# Designing a minibinder against a bacterial HIT domain-containing protein

The target is a bacterial HIT domain-containing protein: MSAHEHVAANELAFAVRDANPVTPGHSLVIPRREVATWFEATPEEQVAIMALVTEVKDGLEAELHPDGWNVGINVGAAGGQTVFHLHVHLIPRFHGDSAQPGGDLRGPIPGRGHHPPAG

The starting binder: MRHIRGDNDTEKGRRNRRAHDELVELIRRIRAAGGDDEGLIREFLRRFDRLVRSVAEDPDEERDVARALIVALGQNLPDPEDAELFRRIIRRRR

Predicted starting complex, target first:
Amino acid sequence: MSAHEHVAANELAFAVRDANPVTPGHSLVIPRREVATWFEATPEEQVAIMALVTEVKDGLEAELHPDGWNVGINVGAAGGQTVFHLHVHLIPRFHGDSAQPGGDLRGPIPGRGHHPPAG
Amino acid sequence: MRHIRGDNDTEKGRRNRRAHDELVELIRRIRAAGGDDEGLIREFLRRFDRLVRSVAEDPDEERDVARALIVALGQNLPDPEDAELFRRIIRRRR
């Protein structure tokens, strides 16, 4: 994460690289207003956030050529939210980047996401 | 529209990453000292603000950068009591 580079943004949201990326290019999209959870964001903020997710994805696709993506939000302590400032994860995925079957959104609870890989 | 990716291949980027990690450890030290050591809390906030300015480079970006750093630091505090202490400290930063 470089302090001297421009951060992608639009009117209501901005994007940064995660400080501890799980894969190359792992990024966060964060509203400019102090908002705790996705469900407290306004519809306009939700649209702006997802528009920026797509813009960041397009740039990362051109640079890194990932094989897929996860887009996800942890909401509330039980959903894994430890910081109550809304942040949407955009995680580039690469074939072979997970040793575990189903390194996908069915696996937020260890041991309970065992389905055959879809592709 | 453009997004600017940071990387950790520059000396400044590595310096900022070290400062980030030191802030995480400082939270743990504050908690070990009982969670109310005013000197350590002031030192945390001073270092936090310095890191915000180093990352931002432009005063107009400091609010966004501070929010991003709060998210990033919190992600490195898996112990709920450390995370709660961090939230209390950050609230003092008005």

All structures and binding effects described here are computed predictions, not measurements.

## Mutant 1

Problem: What does I4L+D7N+D64A do to the starting binder, our first parent?

Solution: Predicted affinity decreases sharply, so the parent stays. In the parent, loop residue Ile4 has no steady contact, Asp7 lies near the like-charged target Glu5, and Asp64 on helix 3 rests against target Phe14 and forms a salt bridge with target Arg32. Alanine cannot make that bridge, a plausible cause of the loss, though the mutant cannot be placed reliably on the target.

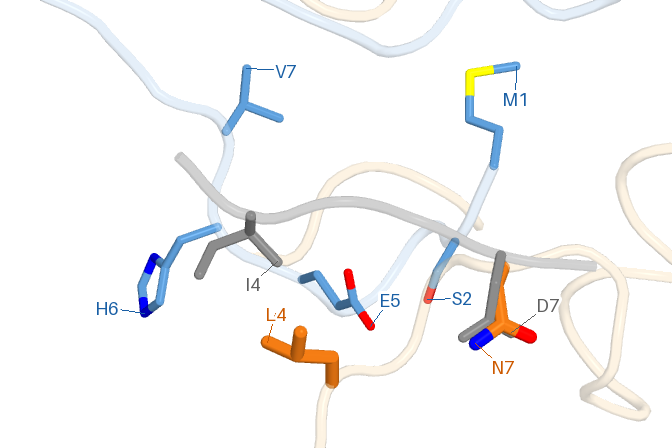
I4L and D7N overlaid on the parent's pose near target Glu5 and His6, with old side chains gray, new ones orange and target residues blue. Dashes in these pictures mark polar contacts in a single prediction; a bond that most other predictions lack is treated as absent in the text.

## Mutant 2

Problem: How does M1R+H3Y+I4T, in the binder's N-terminal loop, fare?

Solution: It is predicted to destabilize the complex and is dropped. None of the original residues touches the target consistently, and the mutant's binding geometry is uncertain, so contacts do not explain the loss.

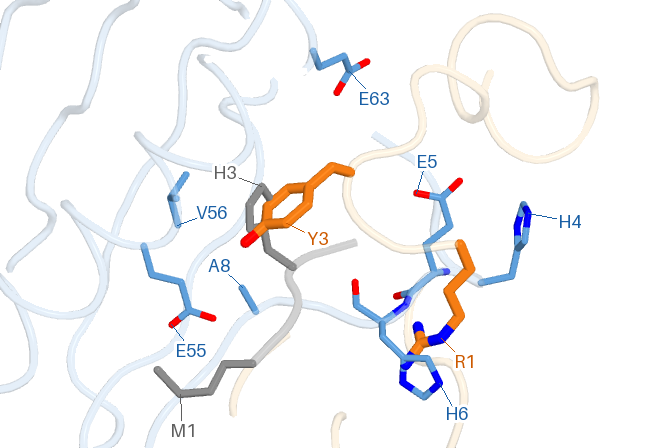
H3Y and M1R overlaid on the parent's pose, with target His4, Glu5, Glu55 and Glu63.

## Mutant 3

Problem: What happens when D64Y+R67Y puts two aromatic rings on helix 3?

Solution: Predicted affinity decreases, and the parent is kept. Its Arg67 lies against target Ile30, Glu34 and His85 and hydrogen-bonds to the backbone of target Arg32, the salt-bridge partner of binder Asp64. Tyrosines probably cannot reproduce this polar network, although no dependable pose emerges to show it.

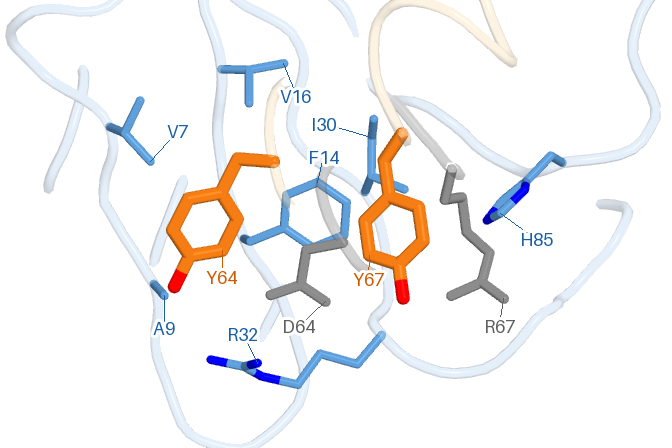
R67Y and D64Y with target Phe14, Ile30, Arg32 and His85.

## Mutant 4

Problem: A72Y+R87N enlarges a side chain on helix 3 and shortens one on helix 4. What follows?

Solution: Predicted affinity increases, and this mutant becomes the parent. Where Ala72 only grazed target Ala19, Tyr72 spreads over target His4, Val16, Asp18 and Ala19 and hydrogen-bonds to the target's Arg17 backbone. Binder Asn87 keeps the arginine's bond to the target's Thr82 backbone but leaves target Phe84. The binder shifts, giving up some other contacts. Tyrosine's broad footprint is the likelier source of the gain, but the substitutions are not tested separately.

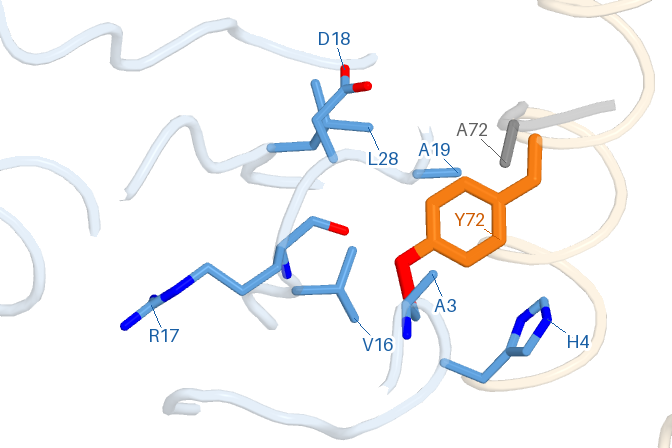
A72Y with target His4, Val16, Arg17, Asp18 and Ala19.

## Mutant 5

Problem: How does helix 3 respond to D64T+A68V+L69Q?

Solution: The combination is predicted to destabilize the complex and is set aside. Thr64 still touches target Phe14 but loses target His6 and the salt bridge to target Arg32. Val68 sits more firmly than alanine on target Phe14 and Val16, while binder position 69 makes no steady contact either way. The lost charge pair may outweigh the added packing.

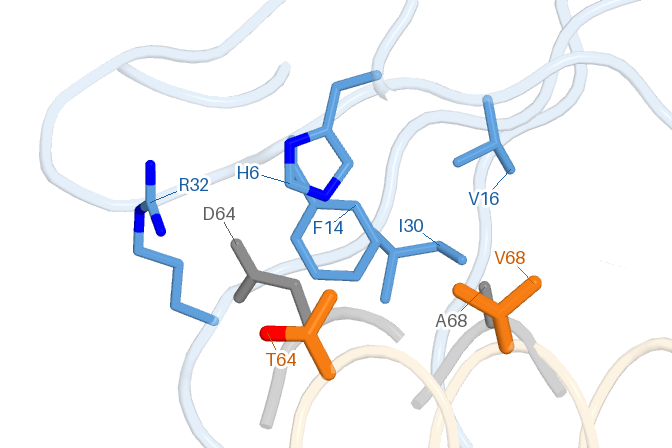
D64T and A68V with target His6, Phe14, Val16 and Arg32.

## Mutant 6

Problem: D64V+V71T makes one site nonpolar and another polar. What is the result?

Solution: Predicted affinity decreases steeply, leaving the parent in place. With no reliable pose, we can only infer why: Val64 cannot pair with target Arg32, and Thr71 brings a hydroxyl, costly to bury, to the spot where valine met target His87.

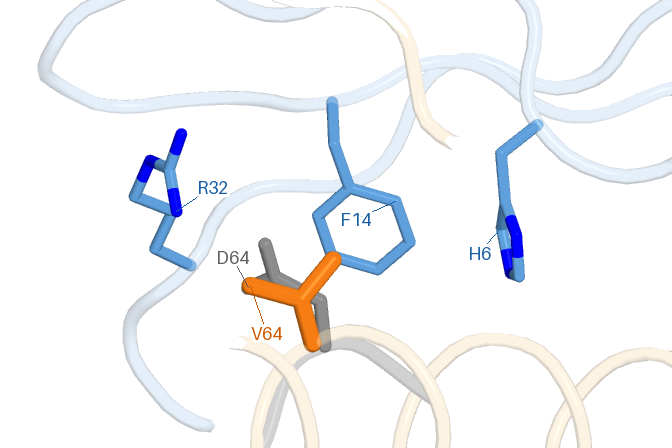
D64V with target His6, Phe14 and Arg32.

## Mutant 7

Problem: What comes of G6S+N87R, which returns arginine to helix 4?

Solution: The pair is predicted to destabilize the complex and is not kept. Ser6 brushes target His4, where glycine had no steady contact. Arg87 leans on target Phe84 but lacks asparagine's hydrogen bond to the target's Thr82 backbone, which may be a poor trade in this pose.

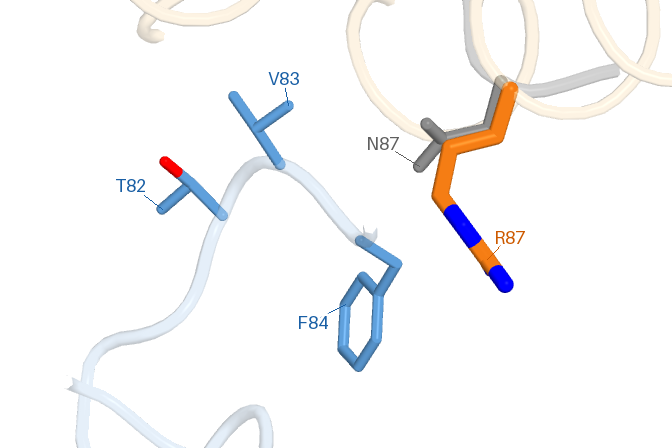
N87R with target Thr82, Val83 and Phe84.

## Mutant 8

Problem: What do the two loop leucines of I4L+G6L do?

Solution: Predicted affinity is about the same, and the parent stays. Neither position engages the target steadily before or after. As the pose shifts, binder Arg67 gains target Ile30 while binder Asp64 loses target His6.

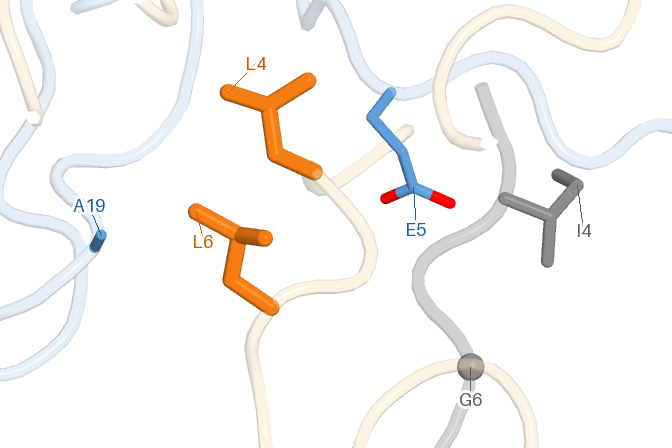
I4L and G6L near target Glu5 and Ala19, with the parent overlaid on the new pose.

## Mutant 9

Problem: What is the effect of M1Q+H3A at the binder's N-terminus?

Solution: The predicted stability of the complex hardly changes, so neither is adopted. Binder position 1 remains without a steady partner, and Ala3 gives up histidine's contact with target Glu5, suggesting that this contact is worth little.

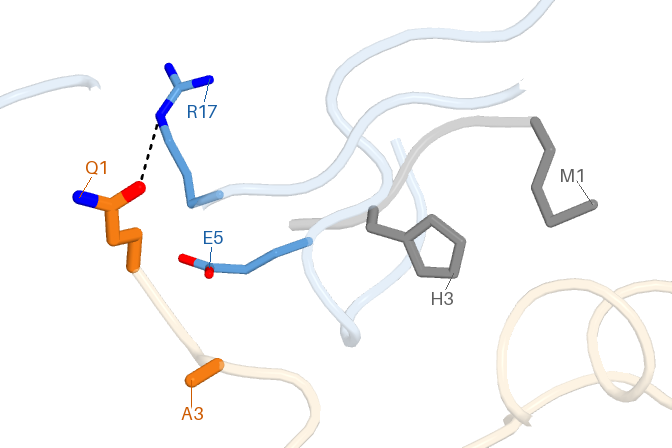
H3A and M1Q near target Glu5 and Arg17, with the parent overlaid on the new pose.

## Mutant 10

Problem: V71I+Y72N grows one residue and shrinks its neighbor. Where does the balance fall?

Solution: The pair is predicted to stabilize the complex and gives the new parent. Valine reached only target His87, whereas Ile71, one carbon larger, also reaches target Ile30 and His85. Asn72 covers less surface than tyrosine, but its amide hydrogen-bonds to the target backbone at Arg17 and Ala19. In the shifted pose, the binder's own Arg17, on helix 1, bonds to target Ala19 and Asn20, while binder Asn87 releases target Thr82. Both fuller packing and new hydrogen bonds may contribute.

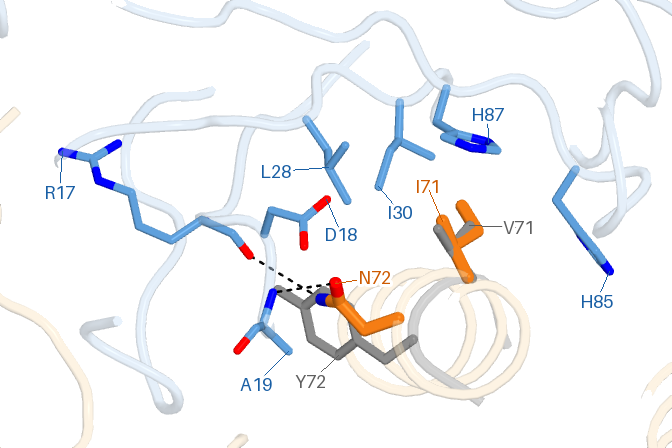
Y72N and V71I with target Arg17, Ala19, Ile30, His85 and His87.

## Mutant 11

Problem: What should we expect from I4K+D7I+S54T?

Solution: Predicted affinity is essentially unchanged, and the parent is retained. Lys4 loses isoleucine's contact with target Arg17, Ile7 loses aspartate's bond to the target's Ala3 backbone, and position 54, on binder helix 2, still has no steady contact. Those loop contacts may be minor, or offset by added helix 3 packing against target Arg32 and His85.

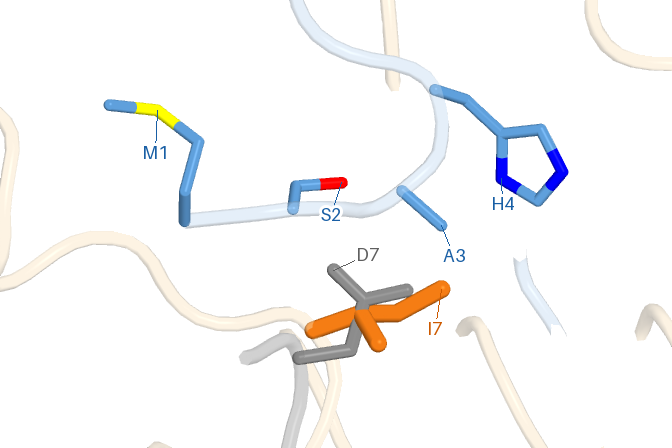
D7I with target Met1, Ser2, Ala3 and His4.

## Mutant 12

Problem: How does the binder take R17K+A68Q, on helices 1 and 3?

Solution: This mutant is predicted to destabilize the complex greatly and is discarded. Lys17 keeps the charge but loses arginine's hydrogen bonds to target Ala19 and Asn20. Gln68 retains target Val16 and bonds to target His4, but leaves target Phe14. The binder moves, and its Asn72 and Asn76 also lose bonds to target Ala19 and Asn20, respectively. Lysine's poorer hydrogen bonding, glutamine's bulk, or both could be responsible.

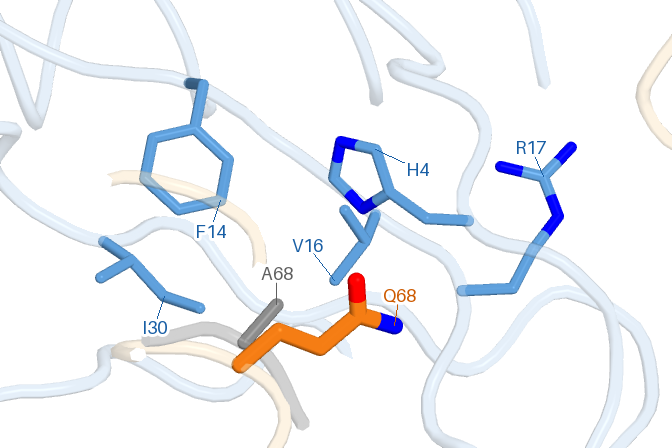
A68Q with target His4, Phe14 and Val16.

## Mutant 13

Problem: D7F+H20L replaces two polar residues with hydrophobic ones. What happens?

Solution: Predicted affinity decreases, so the parent stands. Phe7 forfeits aspartate's bond to the target's Ala3 backbone and finds no steady partner, while Leu20 on helix 1, like histidine, only skims target Ala19. The pose shifts and binder Ala68 leaves target Phe14, but contacts are gained elsewhere, so the cause is unclear.

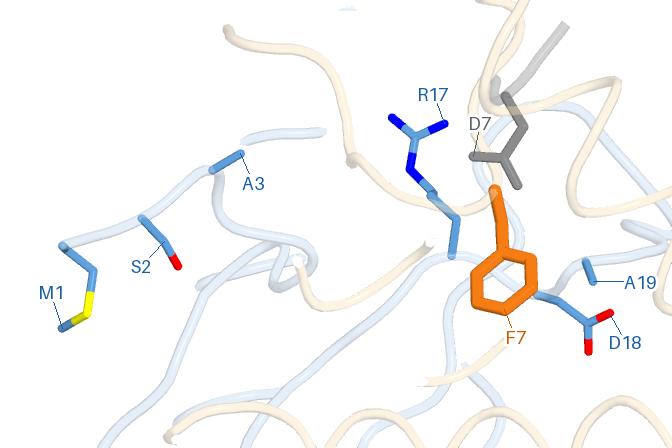
D7F with target Ala3, Arg17 and Ala19.

## Mutant 14

Problem: Where does R5N+R67K+I70V lead?

Solution: It is predicted to destabilize the complex and is not carried forward. Asn5 loses a backbone hydrogen bond with target Met1. Lys67 gains a salt bridge with target Glu34 but lacks arginine's bond to the target's Arg32 backbone, and Val70 scarcely reaches target His85, on which isoleucine rested. Even these conservative substitutions alter contacts, suggesting that shape and reach matter alongside charge.

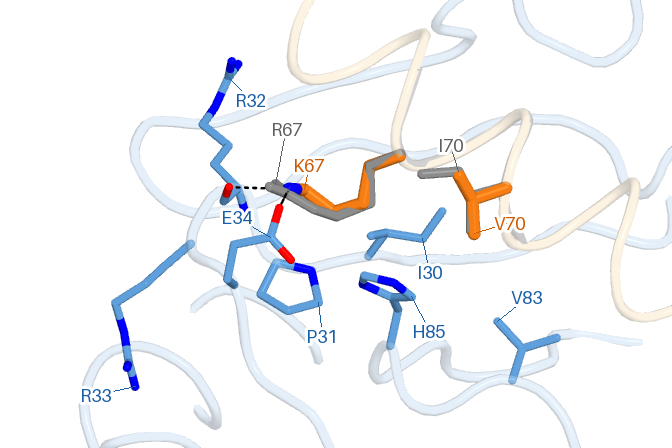
R67K and I70V with target Ile30, Arg32, Glu34 and His85.

## Mutant 15

Problem: How does R5D+D7F+N72A compare with the parent?

Solution: Predicted affinity holds roughly level, and the parent remains. Ala72 loses asparagine's bonds to the target backbone. Meanwhile the pose shifts and the binder's loop trades bonds to target Met1 and Ala3 for packing, Asp5 against target Arg17 and Phe7 against target Ala19, which may compensate.

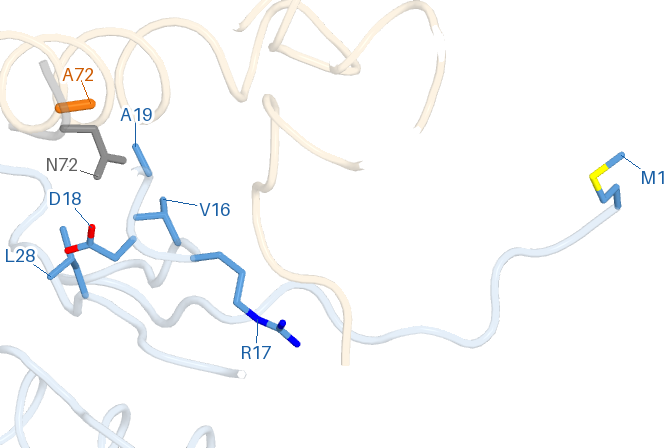
N72A with target Val16, Arg17, Asp18 and Ala19.

## Mutant 16

Problem: What if that alanine comes in different company, as G6L+N72A?

Solution: Predicted affinity decreases, and the mutant is dropped. Ala72 again gives up the bonds to the target backbone, and Leu6 loses glycine's faint touch on target Met1. Binder Asn76 also parts from target Asn20. Binder His3 picks up target Arg17, but the loop apparently compensates less well here.

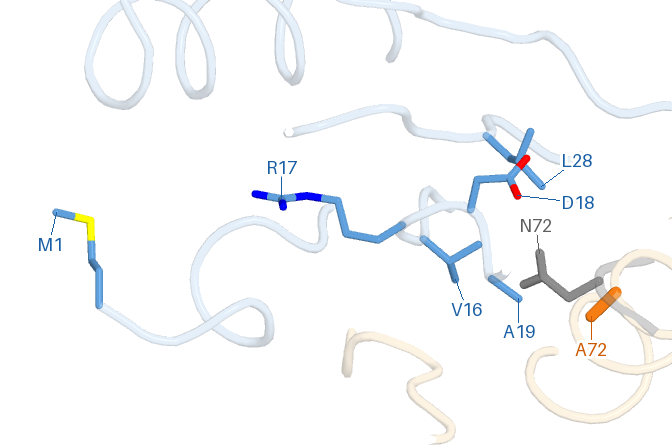
N72A with target Met1, Arg17, Asp18 and Ala19.

## Mutant 17

Problem: G6I+D7F+N72Y enlarges three side chains. What is the outcome?

Solution: Together they are predicted to stabilize the complex, and this mutant becomes the parent. Binder positions 6 and 7 leave target Met1 and Ala3, with Ile6 settling on target Val16 and Phe7 on target Ala19. Tyr72 covers those same two residues and keeps the bond to the target's Arg17 backbone, though not the one to Ala19. In the shifted pose, binder Ile4 pairs backbone to backbone with target Arg17, while bonds to target Asn20 are lost. A shared hydrophobic cluster is a plausible explanation, with no single substitution earning the credit.

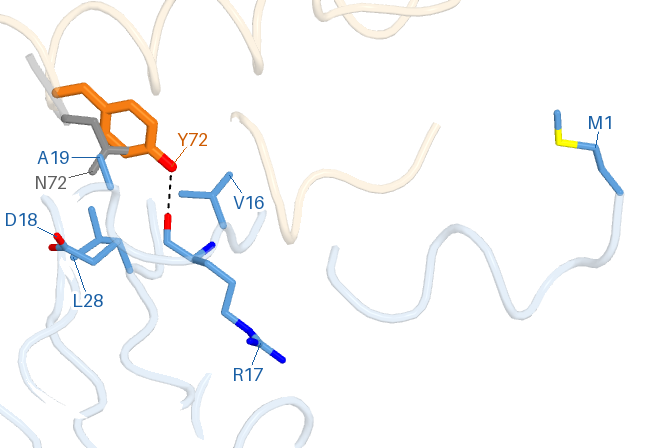
N72Y with target Val16, Arg17 and Ala19.

## Mutant 18

Problem: What do the branched side chains of M1I+A68L bring?

Solution: Predicted affinity decreases sharply, and the parent is kept. Ile1, like methionine, only grazes the target. Leu68 touches target Val16 as alanine did, but the binder shifts, its Ile6 leaves that valine, and its Ile4 loses the backbone bond with target Arg17. The larger residue at 68 may displace the loop.

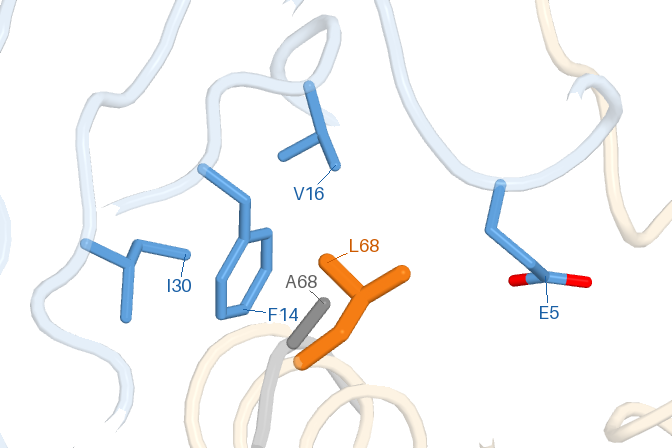
A68L with target Phe14, Val16 and Ile30.

## What this target wants from a binder

The best design is mutant 17, which carries G6I+D7F+V71I+A72Y+R87N relative to the start and has far higher predicted affinity, with a confidently modelled interface.

Its sequence: MRHIRIFNDTEKGRRNRRAHDELVELIRRIRAAGGDDEGLIREFLRRFDRLVRSVAEDPDEERDVARALIIYLGQNLPDPEDAELFNRIIRRRR

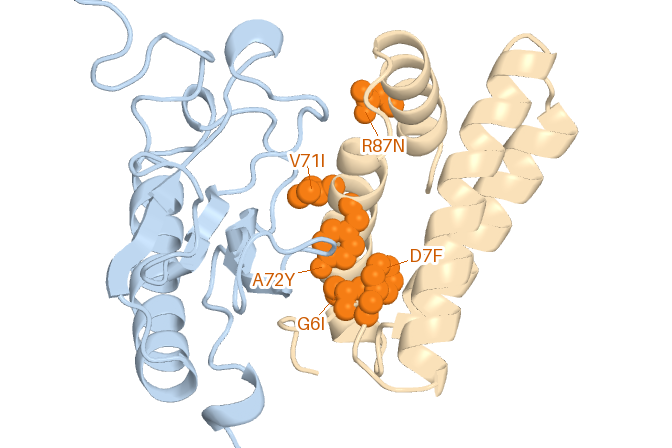
The whole final complex, with the target pale blue, the binder pale orange and side chains that differ from the start as orange spheres.

The predictions favor an interface carried by binder helix 3. At one end, Asp64 pairs with target Arg32, while Arg67 bonds to that residue's backbone and lies across target Phe14, Ile30 and Glu34. In the middle, a small Ala68 sits against target Val16, and isoleucines at 70 and 71 together cover target Ile30, His85 and His87. Binder position 72 appears to suit a side chain that both packs and hydrogen-bonds to the target's Arg17 backbone, as tyrosine and asparagine do.

Around that helix, the predictions favor binder Arg17 bonding to the target's Ala19 backbone, and hydrophobic loop residues at 4, 6 and 7 covering target Val16, Arg17 and Ala19 alongside binder Tyr72. That benefit seems to depend on context, since other mutants with hydrophobic loop substitutions bring no predicted gain.

The predictions argue against replacing binder Asp64, Arg67 or Arg17, enlarging Ala68, shortening Ile70 or making position 71 polar. Each of these changes appears only alongside others, so the warnings are inferences, firmest at 64 and 68, where several different replacements all accompany lower predicted affinity.